The target is a Knr4/Smi1-like domain-containing protein.

Target sequence: MPRPLTEAEVVEAEAELGVTFPSEYRHYLLQGSPDAAVEQLEKTENGWWWAGNSMKRRDLLSLPFPHPDTYEDADDEFCRRLPRAEDYADEDAFSESMTSWNTAYWDFDERKTAGSFVATEHGCGFATLLVITGPFAGTLWWDGRATSGVIIPLSLDHAGGARPVTFGEWLGRDSWDLLPPGWGRA

Starting minibinder: MRKRSPRWRVFKFLLRFYRENEFENDDDFVRKALKKIDELNSVFTNPFTDEELELLRVYAFFFPKLIKKR

Modelled complex:
């Protein structure tokens, strides 16, 4: 079981990462909890980072987590601009366009989880995200891009506006129980 | 609305799967993609609509050719 961090370690991590941890999560780091399945914040030879988060970009952590509604139109624009082979006479021109499109879409898609880290991996590519940066700091979201292509809040009240749960509300709960009705394990 | 496009959702699934995994060749991609779809169906209640499942099985066969120069 990982040990709690010291205040000095938390201060060092916040300074290195360029963030201020949400208060409930910061308290969790200092006290620990054997009941939480939260990826460990640890100091490696490459600095402070979370276990299981090696594929996430460190430079995006200090940027605000975007509400999914803010990028849905842009996502559709990427769909509309997908290069089509029949529009190019030259095979090299098509390949260059596709490479450029794919590079841009990859960067765009990575930014959908800016300001957050993977707190729990659920298998099959699903994850629970804890938001660190922006107006949703301290709340938990479901990364459902493995099938649905969407990120949604984890919530106690999906019928009443789907307010994302706070870290305190989420601790000791199963993320699967915080999904909309009809979303869940078979 | 654009989020209701089964073709775009299917393309995004295959693109993400392609980016996050390694494949020996196009046939290996198809086999692993179809296996992944079956795995998701066994874990989740209705992860895909019937239309999306049909598109996934069709698109998996030629997805590598769609995104590569060949």
């Amino acid at each position: 079981m990982p040990r709690p961090l010291t205040e000095a370690e938390v201060v060092e991590a916040e300074a290195e990462l360029g963030v201020t941890f949400p208060s409930e999560y910061r308290h969790y780091l200092l006290q620990g909890s054997p009941d939480a399945a939260v990826e460990q914040l640890e100091k490696t030879e490459n600095g402070w980072w979370w276990a299981g988060n090696s594929m996430k970009r460190r430079d995006l952590l200090s940027l605000p987590f975007p509400h999914p509604d803010t990028y849905e139109d842009a996502d559709d624009e990427f769909c509309r601009r997908l290069p089509r082979a029949e529009d190019y006479a030259d095979e090299d021109a098509f390949s260059e366009s596709m490479t450029s499109w794919n590079t841009a879409y990859w960067d765009f898609d990575e930014r959908k989880t800016a300001g957050s880290f993977v707190a729990t991996e659920h298998g099959c590519g699903f994850a629970t995200l804890l938001v660190i940066t922006g107006p949703f700091a301290g709340t938990l979201w479901w990364d459902g891009r493995a099938t649905s292509g969407v990120i949604i809040p984890l919530s106690l009240d999906h019928a009443g506006g789907a307010r994302p749960v706070t870290f305190g509300e989420w601790l000791g709960r199963d993320s699967w129980d915080l999904l909309p009705p009809g979303w869940g394990r078979a | 609305m654009r989020k209701r496009s089964p073709r775009w959702r299917v393309f995004k699934f295959l693109l993400r799967f392609y980016r996050e995994n390694e494949f020996e060749n196009d046939d290996d991609f198809v086999r692993k993609a179809l296996k992944k779809i079956d795995e998701l169906n066994s874990v989740f209640t209705n992860p895909f609509t019937d239309e999306e499942l049909e598109l996934l099985r069709v698109y998996a066969f030629f997805f590598p050719k769609l995104i590569k120069k060949r």

All structures and outcomes here are predictions from a structural model, plausible but untested by experiment.

The first variant combines W8->K and V43->W. In the binder's first helix, W8 hydrogen-bonds to target D75 and lies against C79, W101 and Y105, while binder V43 pairs its backbone with target A186. The mutations are expected to hurt, so the starting design remains the current lead. The binder can no longer be placed reliably. Lysine is probably a poor substitute for a ring among aromatic neighbors, though the bulky W43 could also be responsible.

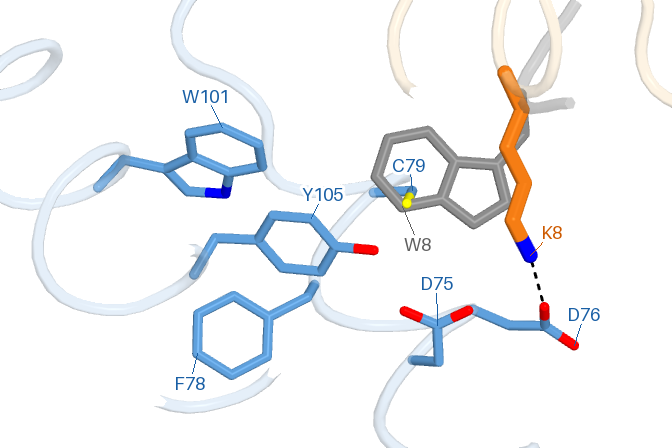
W8->K beside target D75, W101 and Y105, with the old side chain gray, the new one orange and target residues blue. Throughout, dashed lines are the polar contacts of just the one model drawn; some don't hold up in repeat predictions, and the text doesn't count them.

Next come K3->R and K36->R. Binder K3 has no lasting contact, and K36, in the second helix, touches target C124 and hydrogen-bonds to its backbone. This pair is expected to help, and the variant becomes the current lead. Both arginines behave like the lysines they replace. Elsewhere, binder L66 reaches target F94 and M98, and binder T45 loses its backbone bond to target G184. The contacts at the mutated sites do not explain the gain.

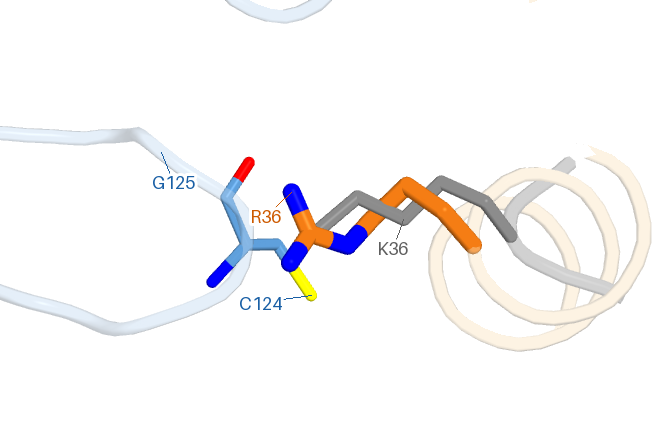
K36->R beside target C124 and G125.

R2->K, R4->M and R70->K alter the binder's ends. R2 forms salt bridges with target E72, D73 and D76, R4 forms one with E72, and R70 is free. Little change is expected, and the current lead stays. Those bridges disappear, with K2 still touching target E72, M4 grazing target S148 and K70 grazing target S95. Such charge pairs may be worth little on a flexible tail, where water competes for them.

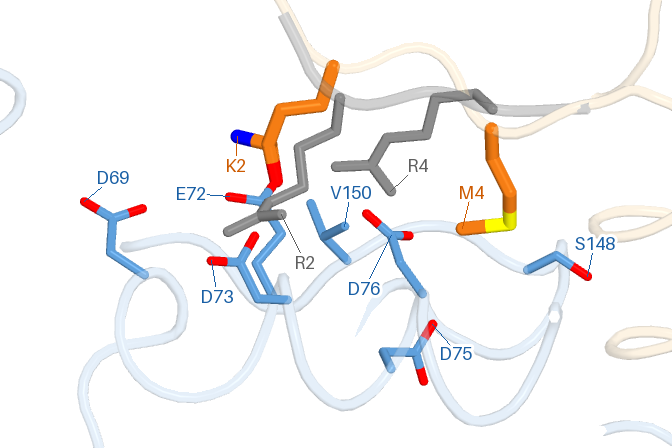
R2->K and R4->M near target E72, D73, D76 and S148.

Another variant carries K12->G, E20->I and R70->N. On the first helix, K12 forms a salt bridge with target D75 and E20 touches target M55; R70 has no partner. Together the mutations are expected to hurt, and they are dropped. None of the new residues holds a contact, and binder W8 loses its hydrogen bond to target D75. Removing the long side chain at position 12 is a plausible cause, and glycine may also loosen the helix.

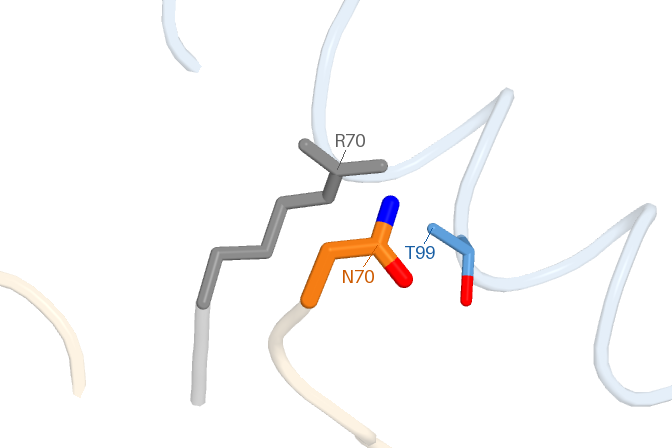
R70->N near target T99, with the old binder laid onto the new pose.

F13->I is then paired with R70->K. F13 rests against target A146 from the first helix, while R70 is unengaged. The predicted effect is neutral, so neither is kept. I13 touches target A146 and T147, and K70 forms a salt bridge with target E91, but binder L66 leaves target F94 and M98. The gains and losses may cancel.

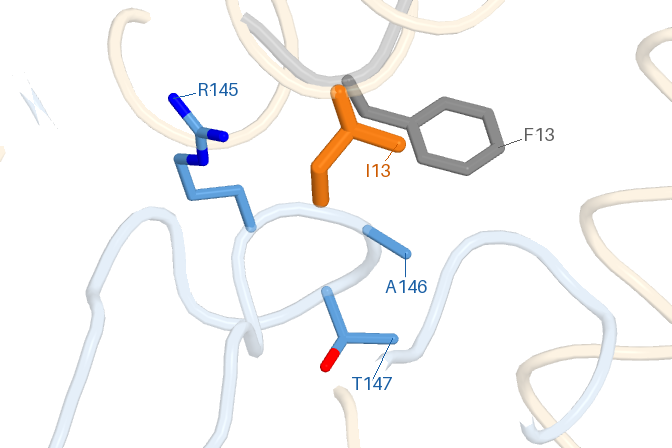
F13->I beside target A146 and T147.

R19->V and I67->Y change a first-helix residue lying against target W106 and a third-helix residue lying against target M98. This variant is expected to hurt badly and is discarded. Both contacts survive, and Y67 also reaches target N102, but binder W8 loses its bond to target D75 and binder L66 leaves M98. The larger ring may shift the binder, or valine may cover W106 poorly, though the contacts hardly explain so large a loss.

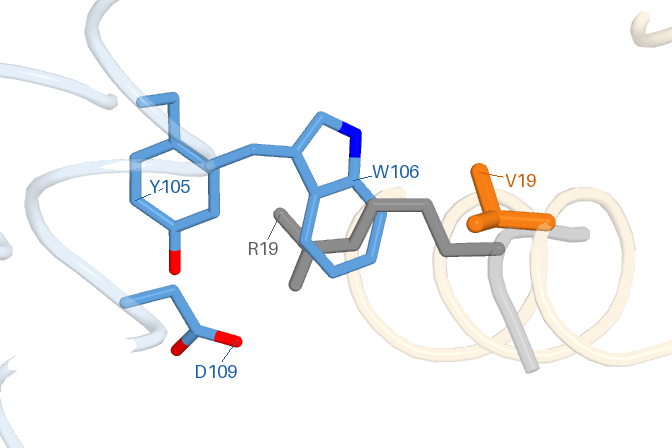
R19->V beside target Y105, W106 and D109.

The next pair is R3->Y and F11->Y. R3 has no steady partner, whereas F11, in the first helix, sits against target L82 and W101. These mutations are expected to hurt, leaving the current lead in place. Y11 adds contact with target M98 and a hydrogen bond to N102, and Y3 stays free. However, binder W8 loses its bond to target D75, and binder L15 and L66 part from target W101 and F94, respectively. Accommodating the hydroxyl may disturb the surrounding fit.

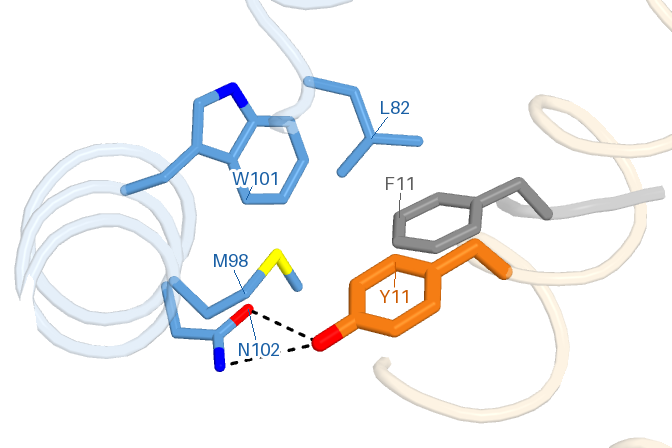
F11->Y among target L82, M98, W101 and N102.

F44->Y and L66->Y follow. The loop residue F44 lies against target F126, W176 and G184, and L66, in the third helix, against target F94 and M98. They are expected neither to help nor to hurt, and are not retained. Y44 trades target G184 for R185, and Y66 adds a hydrogen bond to the backbone of target P83. Both keep their hydrophobic partners, which probably explains the tolerance.

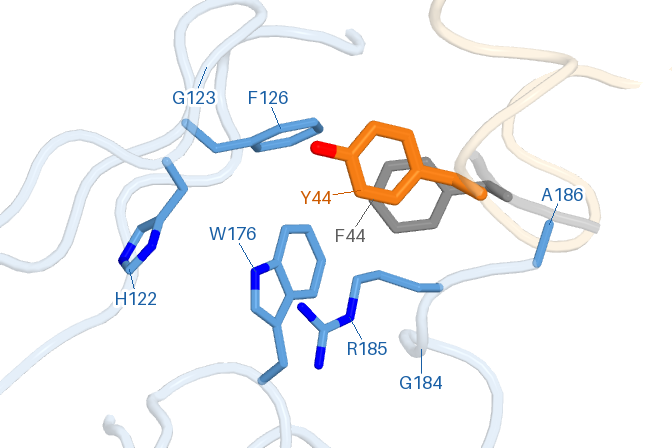
F44->Y beside target F126, W176, G184 and R185.

W8->Y, L40->I and T45->V arrive together. W8 bonds to target D75 and touches C79, W101 and Y105. L40, in the second helix, touches target C124, F126 and T147, and the loop residue T45 only brushes target A186. The combination is expected to help and becomes the current lead. Y8 keeps the old partners, adds target F78, and hydrogen-bonds to both the side chain and backbone of D75. I40 gives up target F126, while V45 rests on target A186 and restores the backbone bond to G184. The salt bridge from binder K12 to target D75 is lost. A better-seated ring and a better-anchored loop could both contribute, but no mutation can be credited alone.

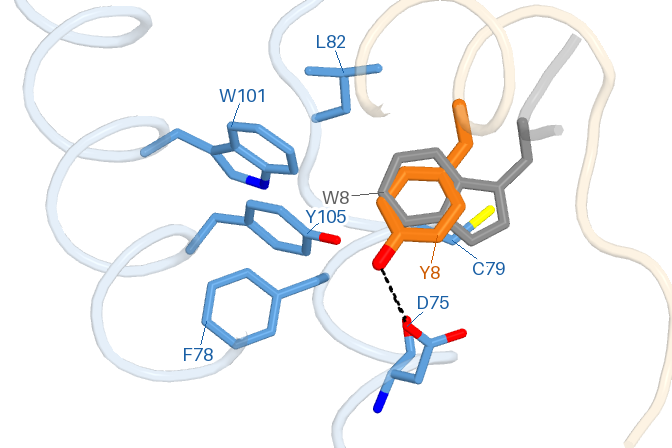
W8->Y among target D75, F78, C79, W101 and Y105.

On this background come R19->K and N46->D. R19 lies against target W106, and the loop residue N46 has no steady contact. No real difference is expected, and the current lead stands. K19 still touches W106 and D46 stays free, suggesting that lysine's long, positive side chain can cover the ring much as arginine does.

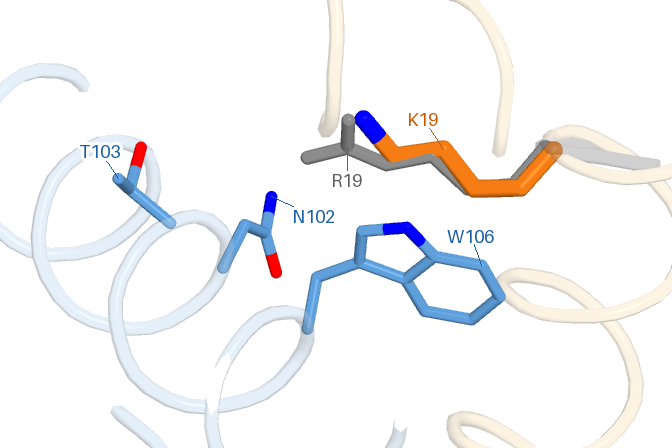
R19->K beside target N102, T103 and W106.

R4->A and R16->E replace two binder arginines. R4 now forms salt bridges with target D75 and D76 and bonds to the backbone of E72. R16, in the first helix, forms a salt bridge with target D109 and lies against W106 and the like-charged R145. The pair is expected to hurt greatly and is rejected. A4 merely grazes target C79, E16 puts a negative charge near D109, and binder R9 and F13 lose backbone bonds to target S148. Turning attraction into repulsion at position 16 is a likely cause, though the lost R4 contacts may add to it.

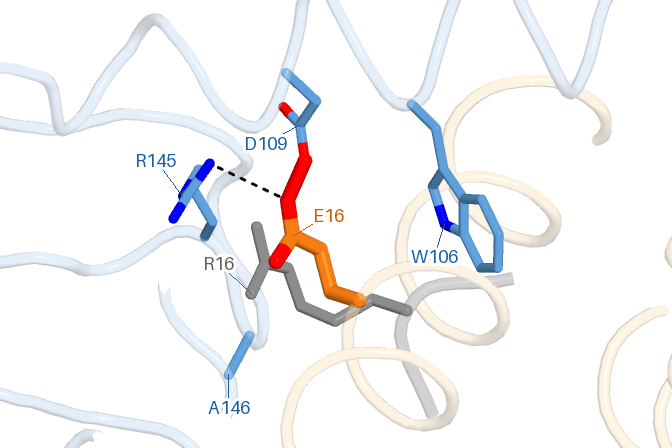
R16->E beside target W106, D109 and R145.

R19->K and N46->D return with N25->D. Of the original residues, only R19 has a steady partner, target W106; both asparagines sit in loops. The prediction is essentially unchanged, and nothing is carried forward. K19 keeps W106, D25 stays free, and the D46 backbone bonds to target T147, apparently to little benefit.

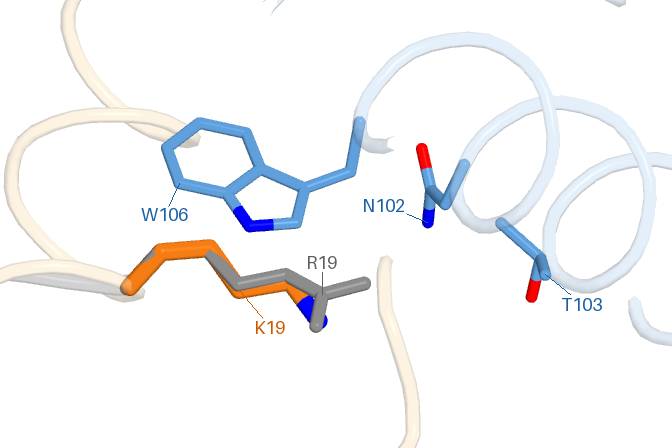
R19->K near target N102 and W106.

A related variant joins R19->K and N46->D to Y59->F. Again R19 touches target W106, while N46 and the third-helix Y59 lack stable contacts. This is expected to make no difference, so the current lead holds. K19 remains on W106, and neither D46 nor F59 engages the target, so the hydroxyl at position 59 seems dispensable.

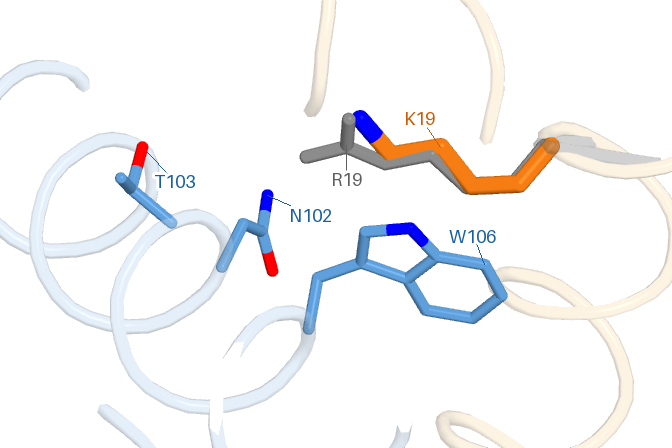
R19->K with target T103 and W106.

E22->D and N46->D alter two loop residues that have no steady hold on the target. The variant is predicted to match the current lead and does not replace it. D22 stays free and D46 touches target W183, while binder I40 leaves target C124. These look like minor rearrangements with no net benefit.

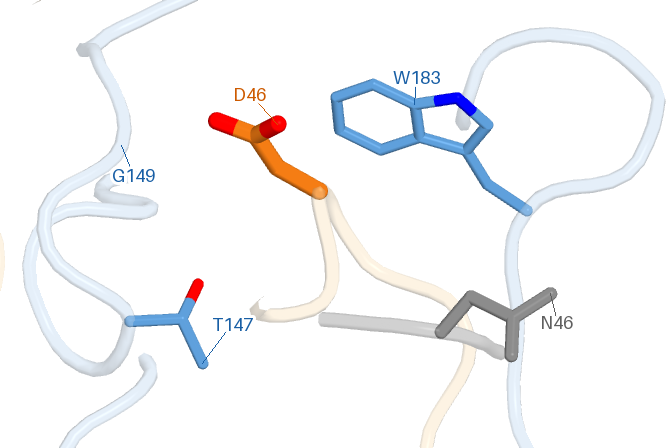
N46->D near target T147 and W183, with the old binder laid onto the new pose.

R4->H, R7->D and F13->A come next. R4 bridges to target D75 and D76. R7, in the first helix, bonds to the backbone of target L82 and P83 and lies against L82 and the like-charged R84. F13 touches target A146 and bonds through its backbone to target S148. The expected effect is negligible, and the current lead is kept. H4 hydrogen-bonds to D76 and touches D75, D7 only skims L82, and A13 retains the backbone bond. The ring at position 13 appears unnecessary, and relief of repulsion near target R84 may offset the lost contacts.

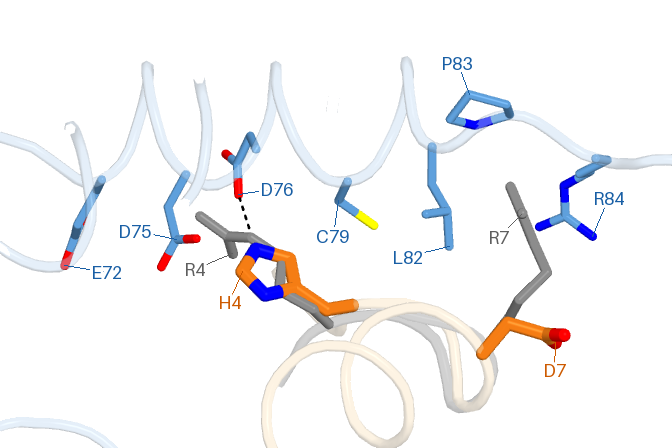
R4->H and R7->D near target D75, D76, L82 and R84.

N25->D and N46->D are then tried as a pair, replacing loop asparagines with no lasting target contact. Neither help nor harm is expected, and the current lead remains. D46 touches target W183 and bonds through its backbone to target T147, but binder F44 leaves target F126 and W176. The loop seems to exchange one set of contacts for another.

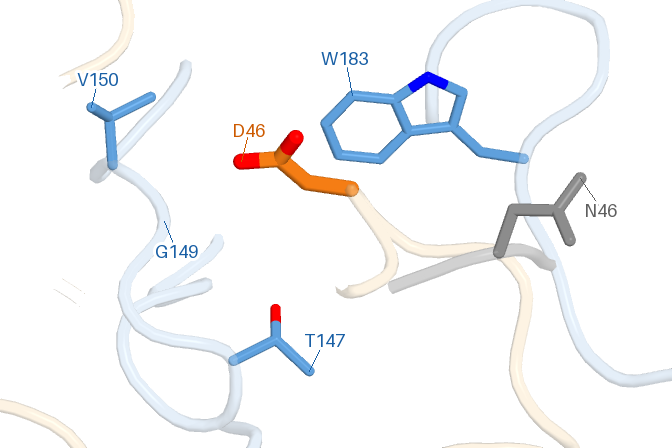
N46->D beside target T147 and W183, with the old binder superimposed on the new pose.

R7->L and K12->A remove two charges from the first helix. R7 bonds to the backbone of target L82 and P83, and K12 lies along target Y105. The mutations are expected to hurt and are not adopted. L7 touches L82 without the hydrogen bonds, A12 still touches Y105, and binder M1 leaves target P68 and E72. Since an earlier variant tolerates losing R7, while both variants that shorten K12 fare worse, position 12 is the likelier cause, although it is never changed alone.

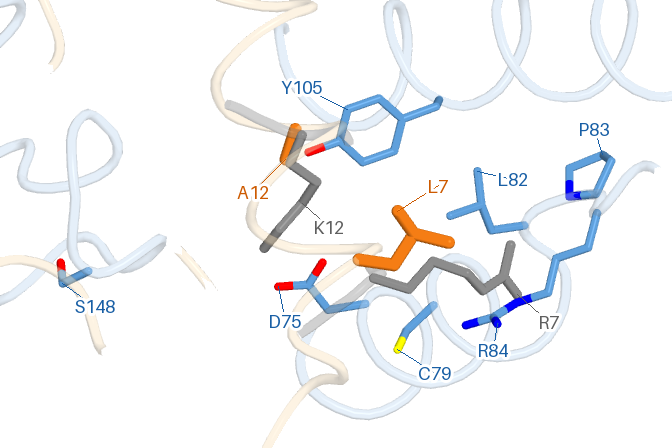
R7->L and K12->A near target L82, P83 and Y105.

The best design overall carries K3->R, W8->Y, K36->R, L40->I and T45->V. It is predicted to be far better than the start, with a confidently modelled interface.

Final sequence: MRRRSPRYRVFKFLLRFYRENEFENDDDFVRKALKRIDEINSVFVNPFTDEELELLRVYAFFFPKLIKKR

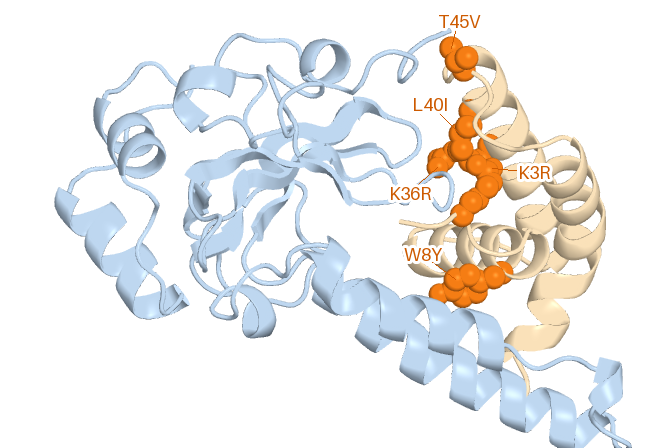
The final complex, with the target pale blue, the binder pale orange and side chains that differ from the start as orange spheres.

The predictions favor a binder whose first helix carries most of the interface. That means an aromatic hydrogen-bond donor at position 8 among target D75, W101 and Y105, phenylalanine at 11 against target L82 and W101, a long side chain such as lysine at 12, arginine at 16 facing target D109, and arginine or lysine at 19 over target W106. Support comes from binder R36 and I40 on target C124, an aromatic residue at 44 on target F126 and W176, backbone pairing from positions 43 and 45 to the target's tail, and a hydrophobic side chain at 66 on target F94.

Because the mutations come in groups, the cautions are inferences. The predictions disfavor lysine at binder position 8, a negative charge at 16 and very small residues at 12, and possibly tyrosine at 11 or 67, valine at 19 and tryptophan at 43. They show little to gain from extra salt bridges at the binder's ends or from aspartates at loop positions 22, 25 and 46.